# A nanobody against a DUF4186 domain protein

A tyrosine stands on a helix of the target, a DUF4186 domain-containing protein from Bacillota, with a lysine about one turn away on either side. It offers a binder both a ring to lie against and a hydroxyl for hydrogen bonding.

Target sequence: MPKKYMKDFENQQWDSSAIDGVILDLSNMEKVCTYEQIIDLYAYCLVHELSFHIQSLPAQLIKDKKLWNIPEEKRKEQAQRAQLELVFPIERSFSTWNDLKQSAFRSSFHLNKKLIAYARKKGMETLMAHALLLLEPRLFVPVLKNDGKQTPMKGHPVFVAQHATATCCRGCLEKWHHVPKERKLTAKEKQEVLMLQKEWIEKELERI

Starting nanobody: EVQLVESGGGLVQAGGSLRLSCVASGILFFDLTTAWYRQPPGNERDWVATITLDVDEYADSVKGRFTVSRDNAKNTLYLQMNSLEPEDTATYYCWDHLYDIWGQGTLVTVSS

Modelled complex:
Amino acid sequence: MPKKYMKDFENQQWDSSAIDGVILDLSNMEKVCTYEQIIDLYAYCLVHELSFHIQSLPAQLIKDKKLWNIPEEKRKEQAQRAQLELVFPIERSFSTWNDLKQSAFRSSFHLNKKLIAYARKKGMETLMAHALLLLEPRLFVPVLKNDGKQTPMKGHPVFVAQHATATCCRGCLEKWHHVPKERKLTAKEKQEVLMLQKEWIEKELERI
Amino acid sequence: EVQLVESGGGLVQAGGSLRLSCVASGILFFDLTTAWYRQPPGNERDWVATITLDVDEYADSVKGRFTVSRDNAKNTLYLQMNSLEPEDTATYYCWDHLYDIWGQGTLVTVSS
Repeated sequence: MPKKYMKDFENQQWDSSAIDGVILDLSNMEKVCTYEQIIDLYAYCLVHELSFHIQSLPAQLIKDKKLWNIPEEKRKEQAQRAQLELVFPIERSFSTWNDLKQSAFRSSFHLNKKLIAYARKKGMETLMAHALLLLEPRLFVPVLKNDGKQTPMKGHPVFVAQHATATCCRGCLEKWHHVPKERKLTAKEKQEVLMLQKEWIEKELERI
Repeated sequence: EVQLVESGGGLVQAGGSLRLSCVASGILFFDLTTAWYRQPPGNERDWVATITLDVDEYADSVKGRFTVSRDNAKNTLYLQMNSLEPEDTATYYCWDHLYDIWGQGTLVTVSS
């Protein structure tokens, strides 16, 4: 197995062809870390098919505009609870693109000209970071009272992708992808959601 | 407790400008889908503008004249209204899609 290597966010520009993954260890980081920095690296790894694992969170993390002080004995546990692991190669268990194409409803979703321009300007890494941020309060929670209404029908490329890939609500996840309602998604299930949306957006961008 | 509070309404002459603000407490606007709606006197609420991250959308009646924006450091949503017309007279509401919560509204009156 190739060795995975990481120090902190400031180390270097990475050549994704030279490594197989990232093990992020922030236990000795002296600078304040933001949750957005972690998400950006996760999204980079998702797009470049690099495995990703957080070994330890930092002593200080900014999340939701708040500074969190994380005691040393909790940093590894809290990293695991974040469920931001990526595994490549991955054995896919969600419905395939060919299966989704059988639905007239799912096949009807497309990015309009404005959203195509937006997606090209932002790039897939930024779009996948957006996806994680948008999905965390919507899809990646165990229960929502208004399941089936939490994802807008348009607006952001990720929302359109969610409807096209049946990753728009917990009911759709259960029906199409066999993810039980009433529990949190696993890290693998989150990865499969994001990969399916990324692949759909990529197809939409190639058509134009 | 989650609350949305609008401000910045008032009386303005046609052709003028106003900037509405919506300050959130108990939630952060950053990754939310939030919108401005307006309710003309005696009428139903009409959609005005929506923003998700940095993607904005507008009703045809306000496109080119109104701009929605967000200041994440201040947790504040804005609606910049230019070239105001008497037909823009309404109570303007801030709304969040995820939590399905409304502000109290701020009255804009555009006189001819």

Every verdict on binding here came from prediction, and the structures too were computed, not measured. Residues are numbered sequentially along each chain, without an antibody scheme. Each variant was compared with the parent, the best design up to that point.

## CDR2 and the target helices

D54E ranked lower than the parent. The binder's Asp54 had hydrogen-bonded to that tyrosine, Tyr118, and formed a salt bridge with the target's Lys122. With glutamate, no reliable binding arrangement emerged. Since the charge was unchanged, the extra methylene may have carried the carboxylate past its partners.

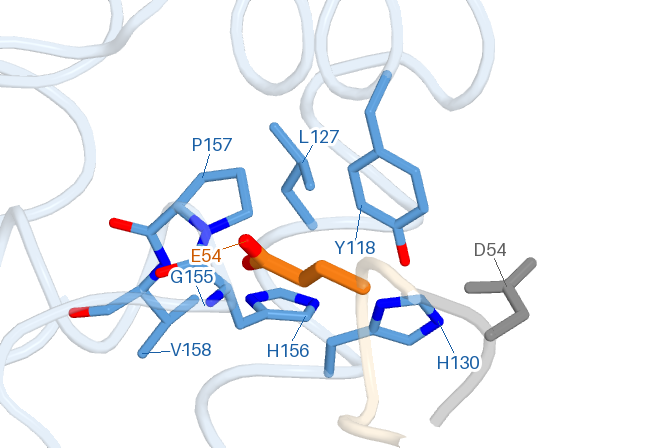
D54E near the target's Tyr118, His130 and His156, with the old side chain in gray, the new one in orange and target residues in blue. Here and below, any dashes link polar atoms that lie close in one sampled model; only those that persist from model to model count as bonds in the text.

L53F was expected to help, and it became part of the parent. Leucine had rested against the target's His130 and Leu134, and phenylalanine reached Leu133 as well. The broad ring probably covered this largely nonpolar helix face more fully. The binder's Leu32 also gained contact with Leu134, while its Thr52 left that residue and its Thr33 left the target's Pro152.

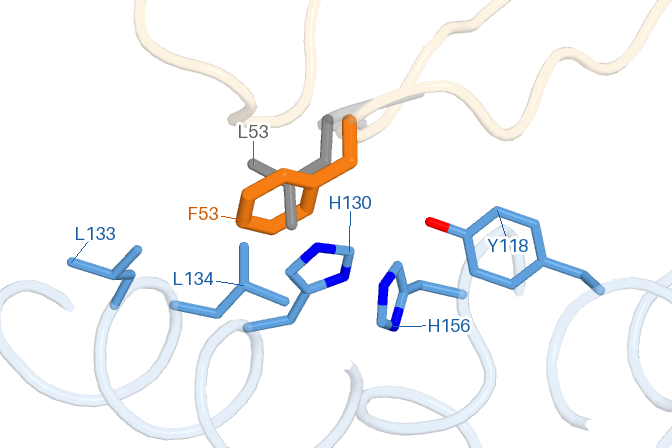
L53F beside the target's His130, Leu133 and Leu134.

The pair F53Y and E57R ranked far lower and yielded no dependable model of the complex. One change added a hydroxyl to the ring lying on the target's leucines. The other reversed a charge that had only grazed the target's Lys114, Lys154 and Gly155. Either burial of the hydroxyl or repulsion from the lysines could have been responsible.

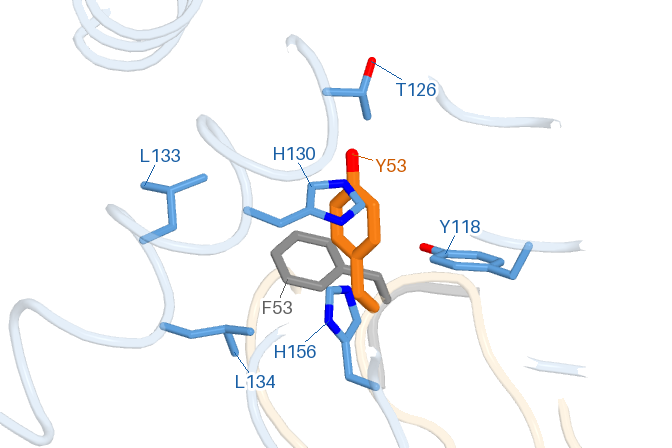
F53Y with the target's His130, Leu133 and Leu134.

## CDR3 and the surface around Arg138

With H97Y, the design ranked higher, and the change was kept. Histidine had hydrogen-bonded to the target's Arg138 and touched Gln150 and Pro152. Tyrosine lay against Leu134, Arg138, Pro152 and Phe159, hydrogen-bonded to the backbone of Leu134, and bonded to Arg138 through its own backbone. Its length seemed to suit a nonpolar surface with a polar anchor at the far end. The binder's framework residue Trp47 also came to rest on the target's Lys154.

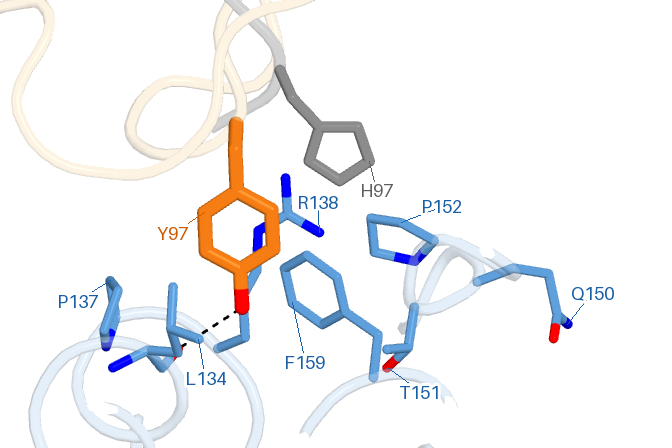
H97Y among the target's Leu134, Arg138, Pro152 and Phe159.

Y97W was expected to hurt, so tyrosine stayed. Tryptophan still lay against the target's Arg138, but both hydrogen bonds were gone, as were the contacts with Leu134, Pro152 and Phe159. The bulkier ring, which lacks a hydroxyl, apparently could not settle in the same place.

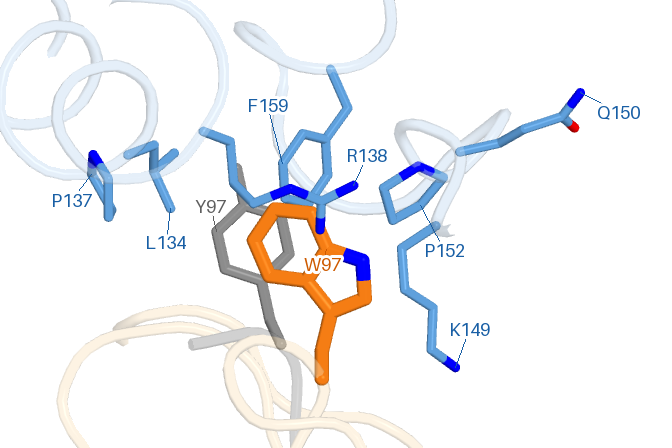
Y97W near the target's Leu134, Arg138 and Pro152.

## CDR1 and CDR2 across the helical face

Together, F53L and E57I ranked far below the parent, with no trustworthy placement of the binder. Leucine undid the earlier ring substitution. Isoleucine replaced a glutamate that by then hydrogen-bonded to the target's Asn112 and the backbone of Gly155, bonds that a hydrocarbon side chain cannot make. The starting design had bound in the model with Leu53, which cast suspicion on E57I, but that change was never tested alone.

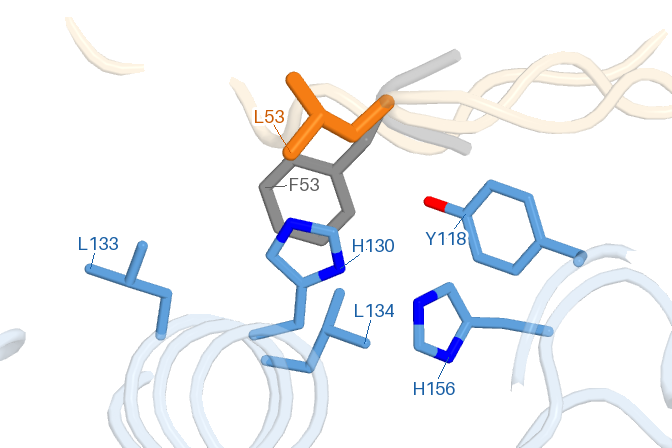
F53L beside the target's His130, Leu133 and Leu134.

D31A combined with V55W was expected to hurt severely. The binder's Asp31 had formed a salt bridge with the target's Lys65, and Val55 had leaned on Tyr118. The variant could not be positioned with confidence, perhaps because of the lost charge, the bulk of tryptophan, or both.

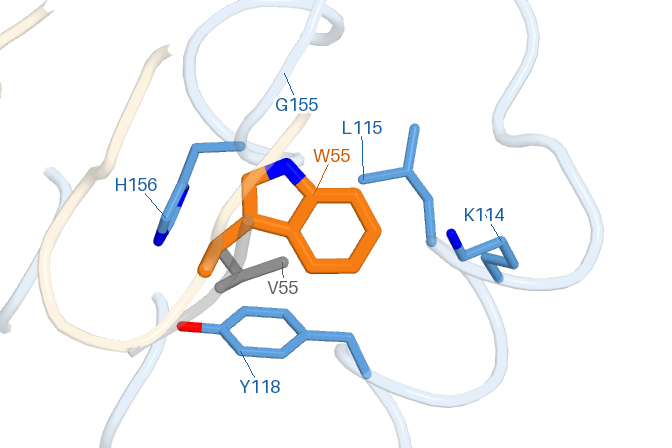
V55W near the target's Lys114, Tyr118 and His156.

L32I ranked lower. Both isomers touched the target's Leu134, so the contacts did not explain the difference.

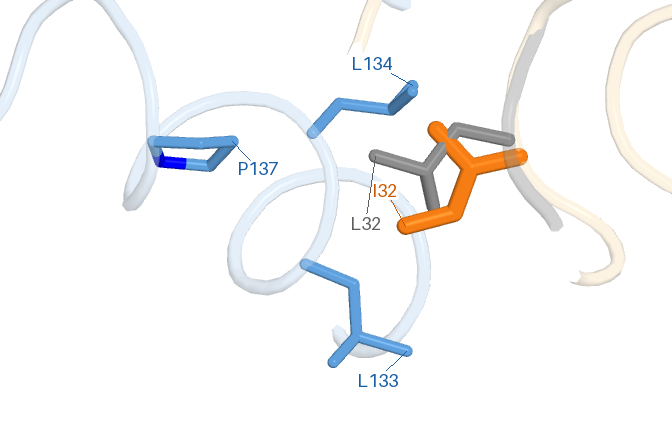
L32I with the target's Leu133, Leu134 and Pro137.

A much lower ranking followed T33L. Threonine had sat against the target's Phe159, whereas leucine left the complex without a credible arrangement. A nonpolar side chain might seem a natural partner for phenylalanine, but its shape or lack of a polar group evidently suited this spot poorly.

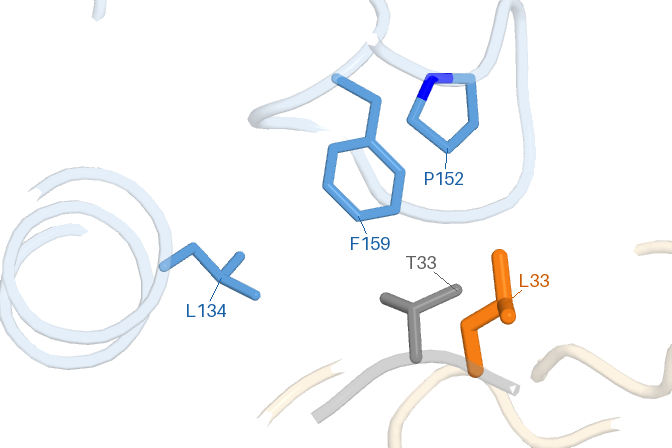
T33L near the target's Leu134, Pro152 and Phe159.

F53G, too, was expected to hurt badly, and no convincing complex was found. Glycine removed the whole side chain that had covered the target's His130, Leu133 and Leu134. It probably left that surface bare, and may also have loosened the loop.

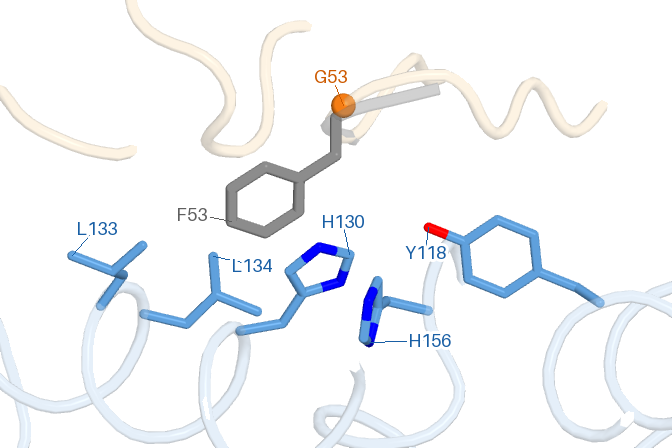
F53G opposite the target's His130, Leu133 and Leu134.

## The flanks and center of the site

The pair V55L and L98K ranked higher, and both changes were carried forward. Valine had touched only the target's Tyr118, while the longer leucine also reached Lys114 and His156. In CDR3, lysine preserved the old leucine's contact with the target's Pro137 and added a salt bridge to Asp64. A few contacts lapsed elsewhere, including the bond from the binder's Glu57 to Asn112. Either change, or both, could have supplied the predicted gain.

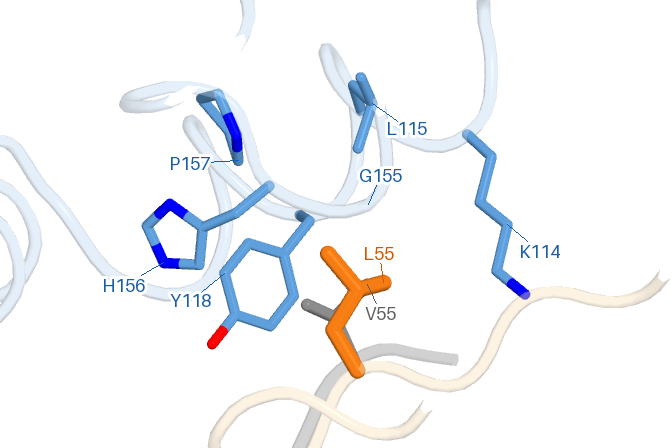
V55L among the target's Lys114, Tyr118 and His156.

F53K fell far down the ranking and gave no reliable bound structure. In this parent, the phenylalanine touched the target's His156 as well as His130, Leu133 and Leu134. A flexible, charged chain was probably a poor substitute for a flat ring on those leucines.

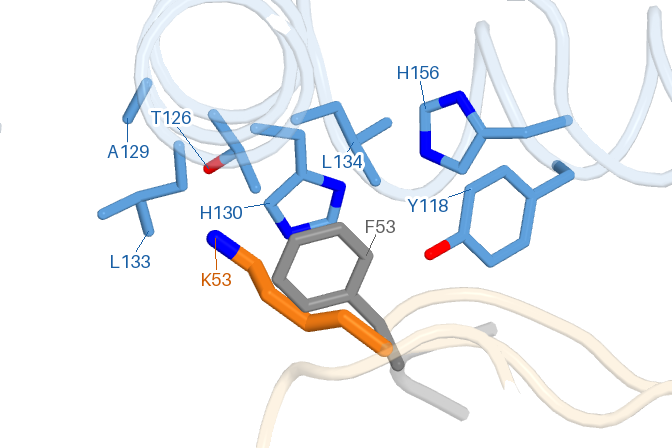
F53K with the target's His130, Leu133, Leu134 and His156.

Y97D was expected to hurt. Aspartate formed a salt bridge with the target's Arg138 and retained the backbone hydrogen bond to it, but lost every contact with Leu134, Pro152 and Phe159. The new charge pair apparently did not repay the loss of tyrosine's wider fit.

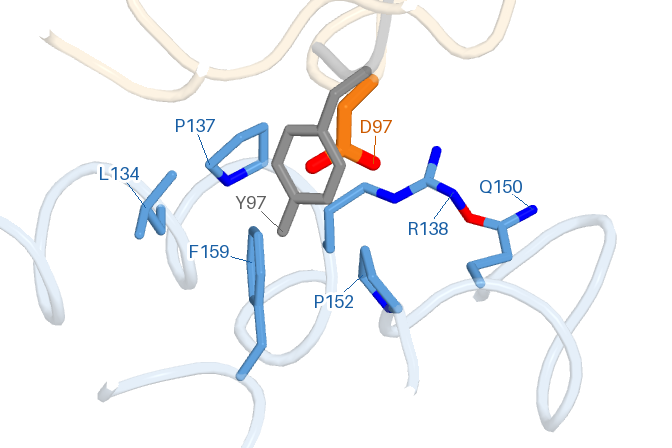
Y97D near the target's Leu134, Arg138 and Phe159.

The L55S variant ranked far lower. Leucine had bridged the target's Lys114, Tyr118 and His156, but serine made no consistent contact. The whole binder shifted, and CDR1 lost contacts with the target's Asp64 and Lys65. Nonpolar bulk at position 55 therefore seemed to help hold the binder's orientation.

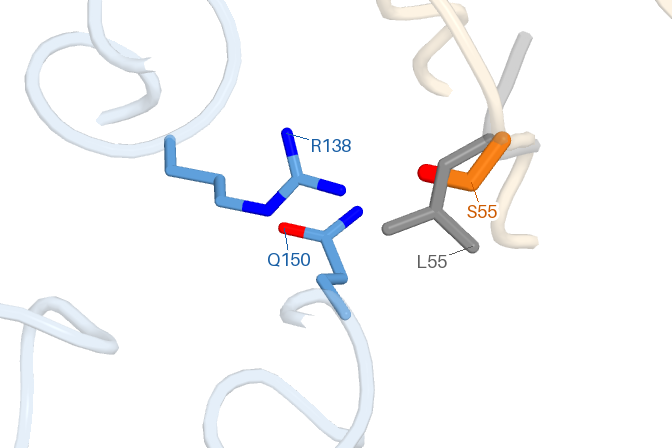
L55S, shown with the target's Arg138 and Gln150.

T33N was expected to help and was retained. In this parent, threonine only brushed the target's Leu134 and Phe159, whereas asparagine settled against Phe159. The binder's Thr52 gained a hydrogen bond to the backbone of the target's Gly155. In CDR1, Phe29 took over from Leu28 against Lys65, though a backbone bond to that lysine and a contact with Asp64 were lost. Leucine is similar in size to asparagine yet had fared badly here, so the flat, polar amide probably mattered more than bulk.

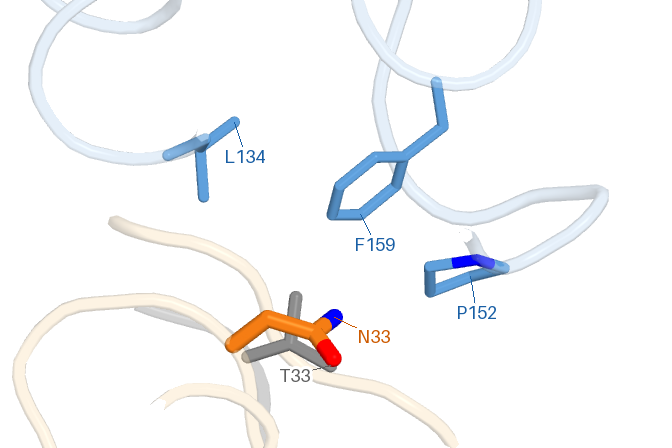
T33N beside the target's Leu134, Pro152 and Phe159.

## What the site asks of a binder

The best design carried T33N, L53F, V55L, H97Y and L98K. It ranked far higher than the starting nanobody, and its interface was predicted with confidence.

Final nanobody: EVQLVESGGGLVQAGGSLRLSCVASGILFFDLNTAWYRQPPGNERDWVATITFDLDEYADSVKGRFTVSRDNAKNTLYLQMNSLEPEDTATYYCWDYKYDIWGQGTLVTVSS

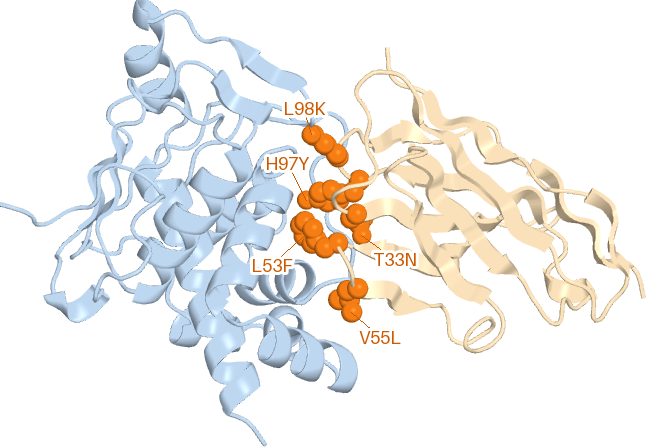
The final complex, with the target in pale blue, the binder in pale orange and the side chains that differ from the start as orange spheres.

The predictions favored two aromatic residues around the target's Leu134. Binder position 53 did best with phenylalanine, spanning His130, Leu133, Leu134 and His156. Position 97 did best with tyrosine, which combined broad contact with hydrogen bonding. Between the loops, asparagine at 33 and leucine at 32 were preferred.

Along the target's Tyr118 helix, the favored arrangement was a medium-sized nonpolar residue at binder position 55 between two aspartates, Asp54 pairing with Lys122 and Asp56 with Lys114. The best design also kept Glu57 by the target's Gly155 and Lys98 by Asp64, although neither was tested alone.

The predictions argued against glycine or lysine at 53, tryptophan or aspartate at 97, serine at 55 and leucine at 33. Even the conservative changes D54E and L32I ranked lower, suggesting that this site was sensitive to the length and branching of a side chain as well as to its chemistry.